# Editing a nanobody against quinol monooxygenase YgiN

The target was a protein from Gammaproteobacteria annotated as quinol monooxygenase YgiN. Its binding site spanned helices, strands and loops, mixing aromatic side chains with charges of both signs.

Target sequence: MFIAVYEFEIKAGTEAAFRAAWLDVTKAIYQFCGSYGSRLHCSENPLIFVGYAQWPDRAQWERDHQLTDPVYLTARQKMRDCLVQSRTVYTLDVCDDYLQSVHS

The binder was a nanobody of 119 residues, which met the site mainly through its third binding loop, CDR3.

Starting sequence: QVQLQESGGGLVQAGGSLRLSCAASERPVSDLTMGWYRQAPGKEREFVATIKKSGGTDYADSVKGRFTISRDNAKNTVYLQMNSLKPEDTAVYYCAASFKEEDYYVDYWGQGTQVTVSS

Predicted starting complex, target first:
């Protein structure tokens, strides 16, 4: 299983818009691109967010999926408008996995 | 570790042209989303142009019709042809590379090259 970790730096005052747009983007990526899902994390700096994404392999992650879905395209532009920058911080292969479900 | 080196910046009069080059190492430019960003004094860095792995291109509205991004896979180099330059194009221009197709990701930055357009 392949893991990508992203850092997002947002413009001041854009948190709510960024988080809403990020969610629409990640849902489309999950639905159409074969992602195993992702999580967005708040950090100590209110302008910095960290994304964690799971994928079957690096090739599926690197592929240009060329989505034409209108919700994705609109949300991608809204993310771009909120961002100062974003980058891939880590690309990882899972060596050993002991994550457990946190259910009641 | 992709390394990016820009060249071709300088001083030019309004209406003139420049071509910026970005030589990449460690990975083929055809495997990356390549792009150009710029930063004027006191402003945030802004998107200028991108070329996707497939060869598809996109431009900021402010440069569309005047700037052309291209790449030469044999030289592992990306170019920005800048025509009809205006004083507002004055900035440090950065080459950028990303693994992802979305143009707001930048995984590697060049050091930048200064472009100054005099009126």
């Amino acid at each position: 299983m392949f893991i990508a970790v992203y850092e997002f730096e947002i413009k001041a005052g854009t948190e709510a818009a960024f988080r809403a747009a990020w969610l629409d983007v990640t849902k489309a990526i999950y639905q159409f691109c074969g992602s195993y899902g992702s999580r967005l994390h708040c950090s100590e700096n209110p302008l910095i967010f960290v994304g964690y994404a799971q994928w079957p392999d690096r090739a599926q992650w690197e592929r240009d999926h060329q989505l034409t879905d209108p919700v994705y395209l609109t949300a991608r532009q809204k993310m771009r408008d909120c961002l100062v920058q974003s980058r891939t911080v880590y690309t990882l292969d899972v060596c050993d996995d002991y994550l457990q479900s946190v259910h009641s | 570790q992709v390394q990016l080196q820009e060249s071709g910046g300088g001083l030019v009069q309004a209406g003139g042209s420049l071509r910026l080059s970005c030589a990449a190492s460690e990975r083929p430019v055809s495997d990356l989303t390549m792009g150009w960003y710029r930063q004027a004094p006191g402003k945030e860095r802004e998107f200028v142009a991108t070329i996707k792995k497939s060869g598809g291109t996109d431009y900021a509205d402010s440069v569309k019709g005047r700037f052309t991004i291209s790449r030469d896979n044999a030289k592992n180099t990306v170019y920005l042809q800048m025509n009809s330059l205006k004083p507002e194009d004055t900035a440090v221009y950065y080459c950028a590379a990303s693994f992802k197709e979305e143009d707001y990701y930048v995984d590697y930055w060049g050091q930048g090259t200064q472009v100054t357009v005099s009126s």

Residues are numbered sequentially along each chain, without an antibody numbering scheme. All structures and binding changes were computed from models of the interface, and none was measured.

## Design 1: F99L

F99L was predicted to make the binder inferior to the running best, at this point the starting sequence. The CDR3 phenylalanine had rested against target W61, as leucine also did, but binder E102 lost its contact with target R76. The shorter side chain perhaps covered the tryptophan less well. F99 stayed.

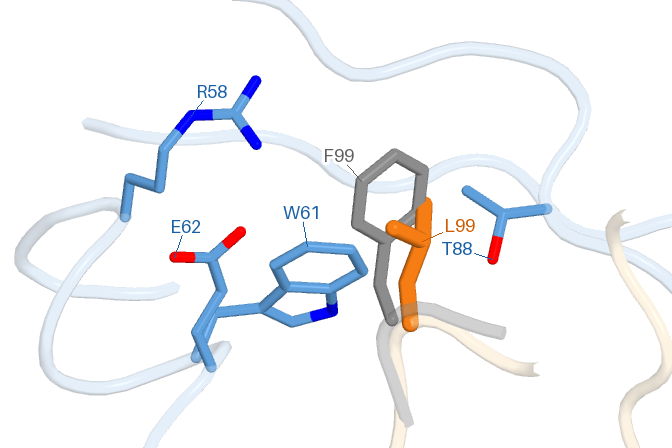
F99L, with the old side chain in gray, the new one in orange, and target R58, W61, E62 and T88 in blue. Dashes in these pictures mark polar contacts in a single prediction; the text goes by what most predictions agree on, which may be fewer bonds.

## Design 2: D107N

With D107N swapped in, the nanobody ended up a far weaker binder in the model. This CDR3 aspartate had touched target T88 and hydrogen-bonded to both its backbone and its side chain. The variant could not be placed reliably on the target. Asparagine is similar in size, but it lacks the charge and turns one hydrogen-bond acceptor into a donor, which probably spoiled the pairing. The edit was dropped.

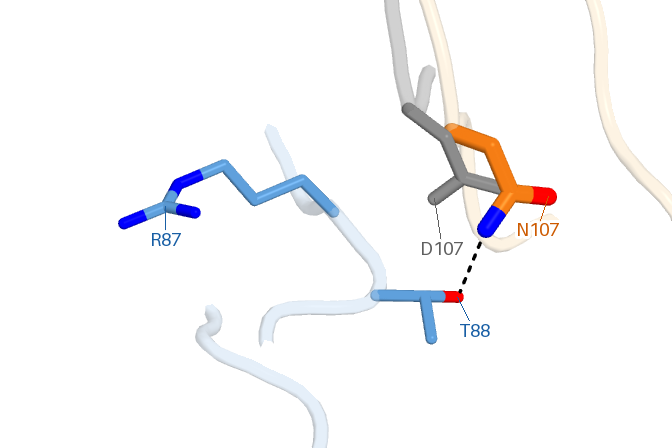
D107N beside target R87 and T88.

## Design 3: Y104S

Following Y104S, predicted binding was greatly reduced. The CDR3 tyrosine had lain against target R76, M79, R80 and L83, while its backbone hydrogen-bonded to target S86. No dependable complex emerged with serine, which was presumably too small and polar to cover methionine, leucine and the hydrocarbon stems of the arginines. Y104 was retained.

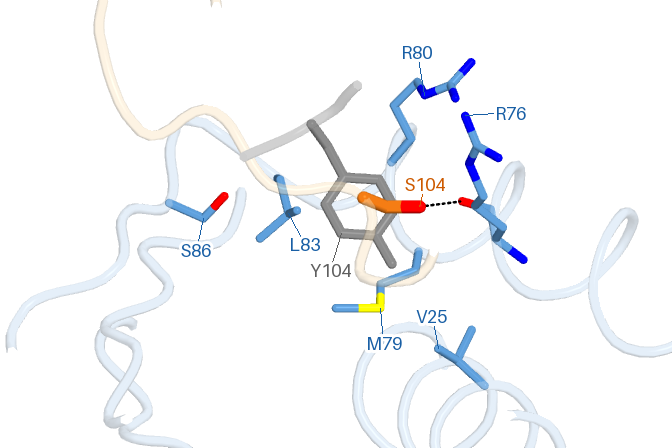
Y104S among target R76, M79, R80, L83 and S86.

## Design 4: D107Q

D107Q rendered the modelled binder far less potent than the running best, and its position on the target became uncertain. Glutamine is neutral like asparagine and one carbon longer, so both charge and reach may have been unsuited to the hydrogen bonds with target T88. The edit was discarded.

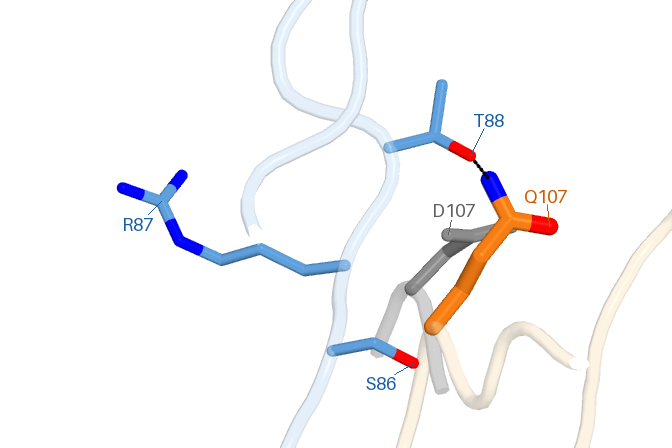
D107Q with target S86, R87 and T88.

## Design 5: E101D

The E101D variant's predicted grip was about as tight as before. In CDR3, glutamate had hydrogen-bonded to the backbone of target H65 and Q66 while pressing against the like-charged target D64. Aspartate lost the Q66 bond but kept the rest, including the likely repulsion. Elsewhere, binder S54 gained a hydrogen bond to target D64, and binder K100 traded its bond to the target W61 backbone for contact with target Y6. These changes apparently balanced, and E101 stayed.

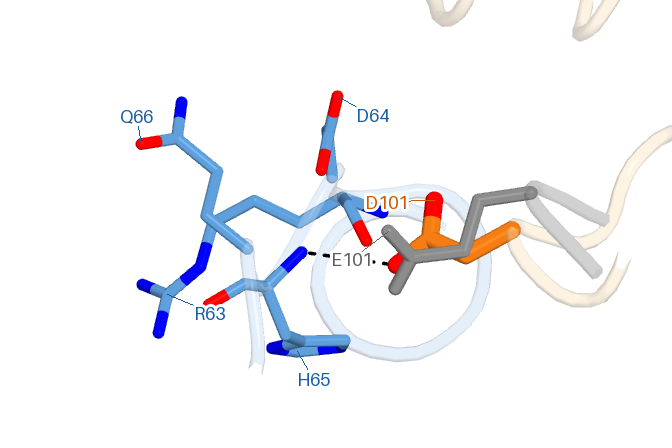
E101D alongside target R63, D64, H65 and Q66.

## Design 6: D107H

The prediction was that D107H weakened binding severely. No trustworthy bound arrangement was found. A bulky, mostly neutral imidazole ring probably could not reproduce the hydrogen bonds that the compact carboxylate had made with target T88. The running best was unchanged.

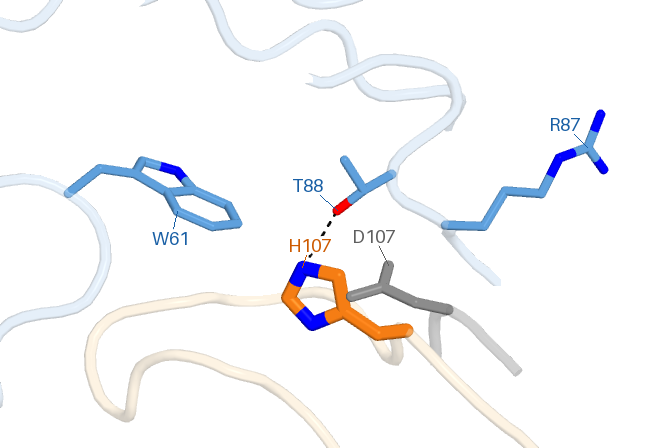
D107H near target W61, R87 and T88.

## Design 7: D103Y

In computed binding, D103Y left the nanobody far inferior to the running best. This CDR3 aspartate had leaned on target R80 and formed a salt bridge with it. The tyrosine variant had no reliable placement, so the lost charge, the added bulk or both could have been responsible. D103 was kept.

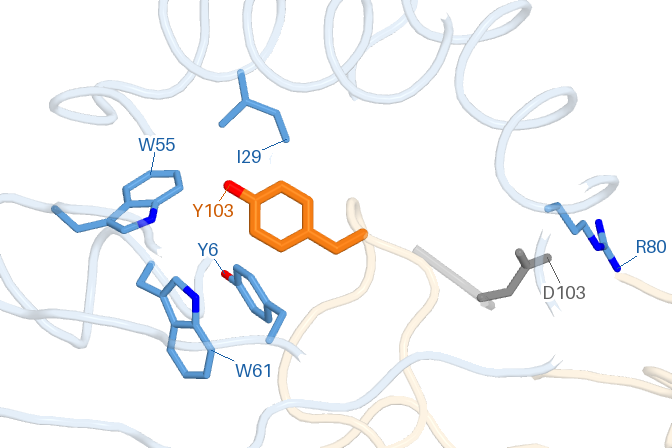
D103Y laid onto the earlier design's pose, with target Y6, I29, W55, W61 and R80.

## Design 8: Y104Q

Swapping in Y104Q gave a much weaker predicted binder, with no well-defined complex to inspect. Glutamine reaches further than serine, but its flexible, polar side chain was apparently no substitute for a broad ring against target R76, M79, R80 and L83. The edit was set aside.

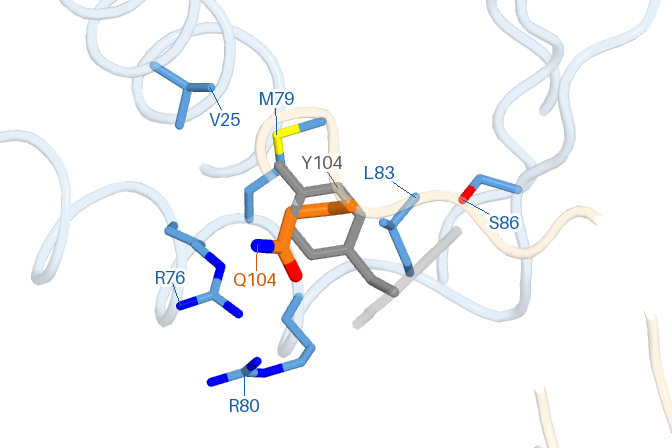
Y104Q with target V25, R76, M79, R80 and L83.

## Design 9: D107T

After D107T, modelled binding fell sharply, and the binder's placement was unresolved. Threonine can form hydrogen bonds, but a neutral hydroxyl on a branched side chain probably could not engage target T88 as the carboxylate had. Aspartate remained.

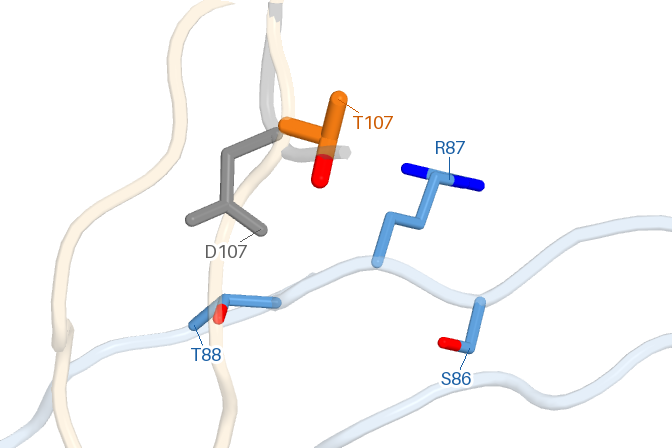
D107T laid onto the earlier design's pose, beside target S86, R87 and T88.

## Design 10: Y104V

The Y104V variant's hold on the target was predicted to be far looser, and no credible complex was obtained. Valine is hydrophobic, yet it shared the fate of serine and glutamine. This suggested that the surface around target M79 and L83 needed the reach and flat face of tyrosine as well as its nonpolar character. Y104 stayed.

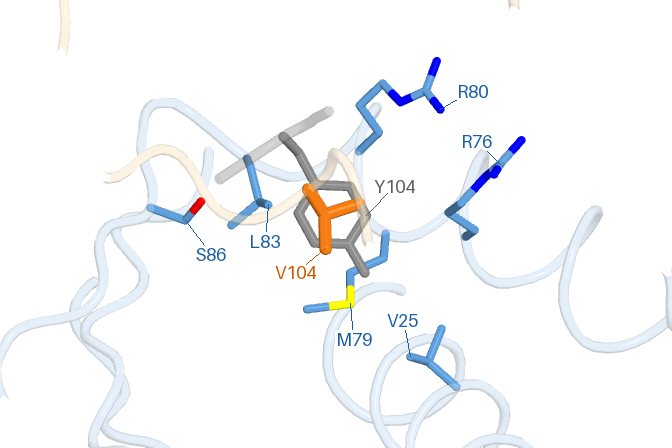
Y104V among target V25, M79, R80, L83 and S86.

## Design 11: E101P

E101P made the binder more potent than the running best in the prediction. Proline gave up glutamate's hydrogen bonds to the backbone of target H65 and Q66 and nestled against target D64 and H65. Binder S54 gained hydrogen bonds to target D64 and Q66, and binder E102 gained one to target H65, although binder Y105 lost contact with target R87.

Removing the negative charge beside target D64 was a plausible cause, since aspartate had kept that charge and brought no gain. Proline may also have stiffened the loop in a useful shape. E101P was carried forward.

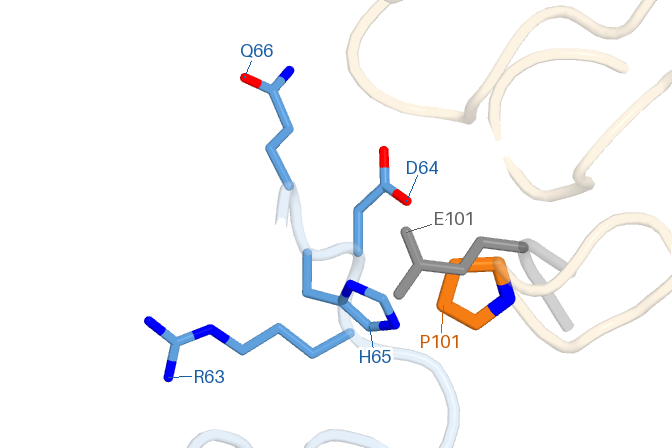
E101P next to target R63, D64, H65 and Q66.

## Design 12: F99R

F99R, added to E101P, was expected from the model to strengthen binding. Arginine kept the contact with target W61 and extended to target E62, though it approached the like-charged target R58. Binder R27 was no longer close to that arginine. Binder K100 exchanged its bond to the target W61 backbone for contact with target Y6, and binder D107 lost its packing against target T88.

These mixed changes did not single out a cause. A long side chain with a flat, positive tip may have suited the tryptophan and its acidic neighbor better than phenylalanine or leucine. The running best became E101P+F99R.

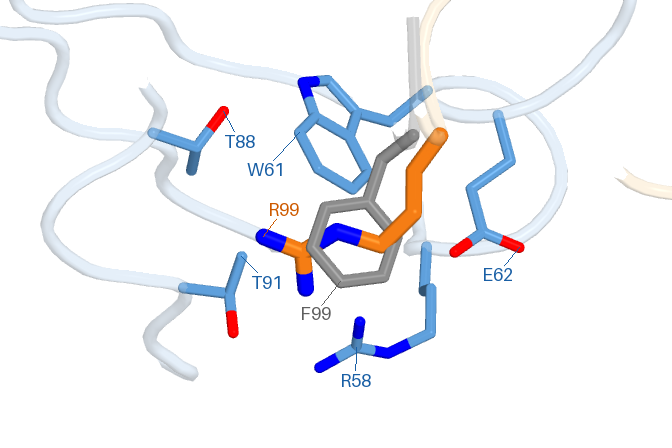
F99R with target R58, W61, E62, T88 and T91.

## Design 13: K100R

For predicted binding, K100R made the nanobody superior to the running best. The CDR3 lysine had touched target Y6 and W61. Arginine lay against target W55 and W61 and restored the hydrogen bond to the W61 backbone, while binder K52 gained a salt bridge with target D64. Since the charge was unchanged, the benefit probably came from the planar guanidinium group, which can lie against aromatic rings while donating hydrogen bonds. The running best became E101P+F99R+K100R.

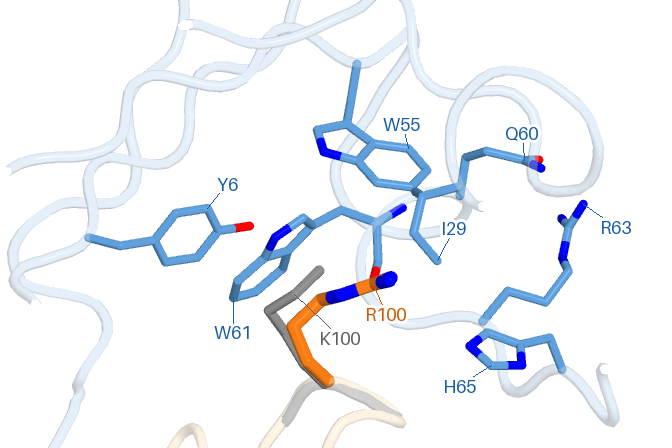
K100R among target Y6, W55, W61 and H65.

## Design 14: D103Y

With D103Y swapped into this newer background, the nanobody again ended up a far weaker predicted binder. Aspartate had still been forming its salt bridge with target R80, and the variant could not be positioned with confidence. The nearby CDR3 edits had evidently not made tyrosine tolerable here, so D103 stayed.

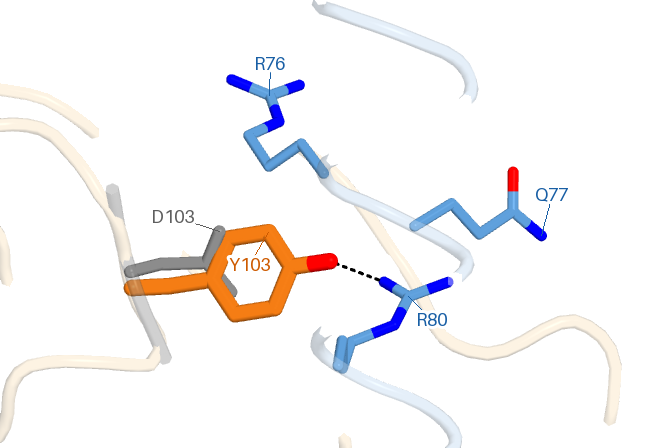
D103Y beside target R76, Q77 and R80.

## Design 15: Y105L

Following Y105L, computed binding was essentially unaltered. The CDR3 tyrosine had contacted target Y6 and F8. Leucine kept Y6, lost F8 and picked up target S86 and R87. One set of packing contacts seemed to compensate for the other, suggesting that this strand surface did not require a ring. With no gain, Y105 was retained.

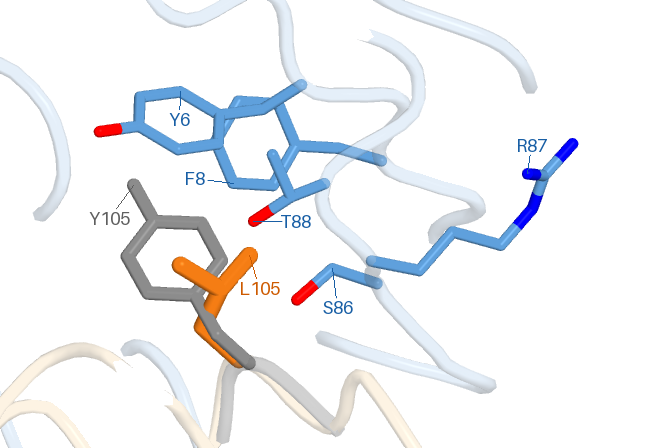
Y105L with target Y6, F8, S86 and R87.

## Design 16: R100F

R100F rendered the binder much less potent in the model. Phenylalanine sat against target Y6, W55 and W61, but it could not supply arginine's hydrogen bond to the W61 backbone. Binder P101 gained contact with target E62. In CDR2, however, K52 lost its salt bridge with target D64 and its bond to the target H65 backbone, and binder K53 no longer rested on D64.

Both lysine and arginine had served better, so this aromatic cluster may have favored a cation able to donate hydrogen bonds over another ring. R100 was kept.

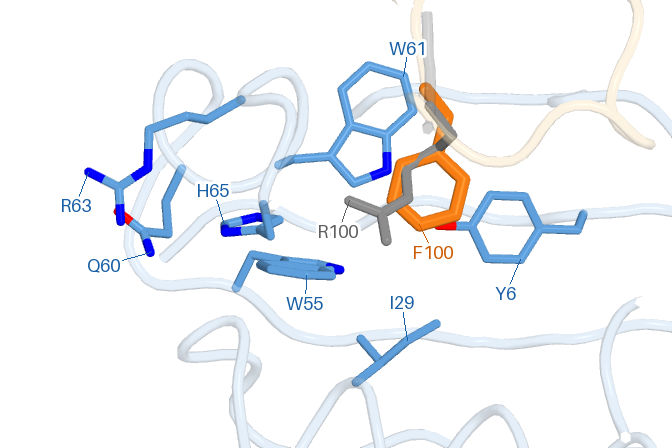
R100F among target Y6, W55, W61 and H65.

## Design 17: D58K

The D58K variant's modelled grip was far looser than before. Binder D58, in CDR2, had formed salt bridges with target R76 and R80. Lysine put a positive charge beside both, presumably turning attraction into repulsion. Binder E44 and K53 also lost packing against target K11 and D64, respectively, and binder K52 lost its bond to the target H65 backbone. New contacts from binder R99 to target T88 and binder R100 to target Y6 did not compensate. The edit was dropped.

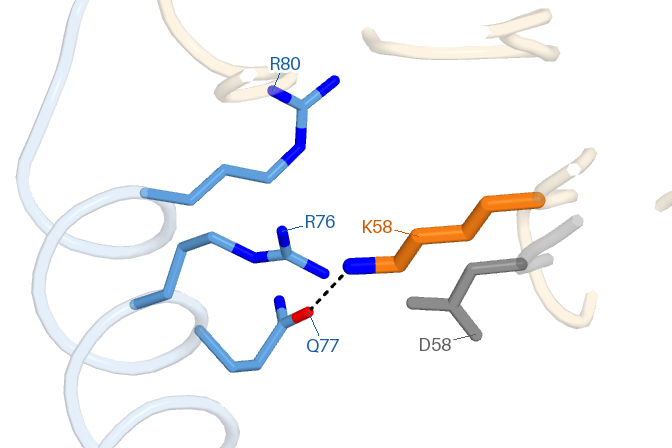
D58K near target R76, Q77 and R80.

## The best design: F99R+K100R+E101P

The best design overall was design 13, carrying F99R+K100R+E101P. It was predicted to bind far better than the start, and its interface was modelled with confidence.

Final sequence: QVQLQESGGGLVQAGGSLRLSCAASERPVSDLTMGWYRQAPGKEREFVATIKKSGGTDYADSVKGRFTISRDNAKNTVYLQMNSLKPEDTAVYYCAASRRPEDYYVDYWGQGTQVTVSS

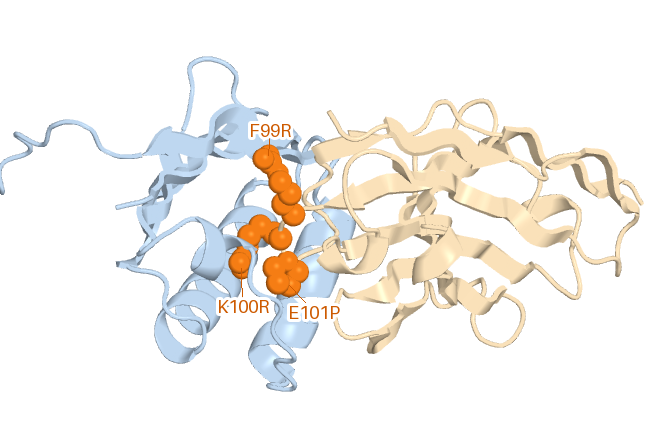
The whole final complex, with the target in pale blue, the binder in pale orange and the side chains of F99R+K100R+E101P as orange spheres.

## What this target wanted from a binder

The predictions favored an interface carried by binder positions 99 to 107, with support from CDR2. Within that stretch, they favored aspartate at 103 to pair with target R80, tyrosine at 104 to cover the surface around target M79 and L83, and aspartate at 107 to hydrogen-bond with target T88. In CDR2, an acidic residue at 58 complemented target R76 and R80.

Around target W61, arginine was the preferred side chain among those tried at both 99 and 100. Beside target D64, uncharged proline at 101 was favored over either acid. Position 105 was more permissive, accepting tyrosine or leucine.

The predictions argued against shrinking binder Y104, replacing the carboxylate of D107 even with a similar amide, or putting tyrosine at 103. They also disfavored leucine at 99, a neutral ring at 100, and a positive charge at 58 facing the target's arginines.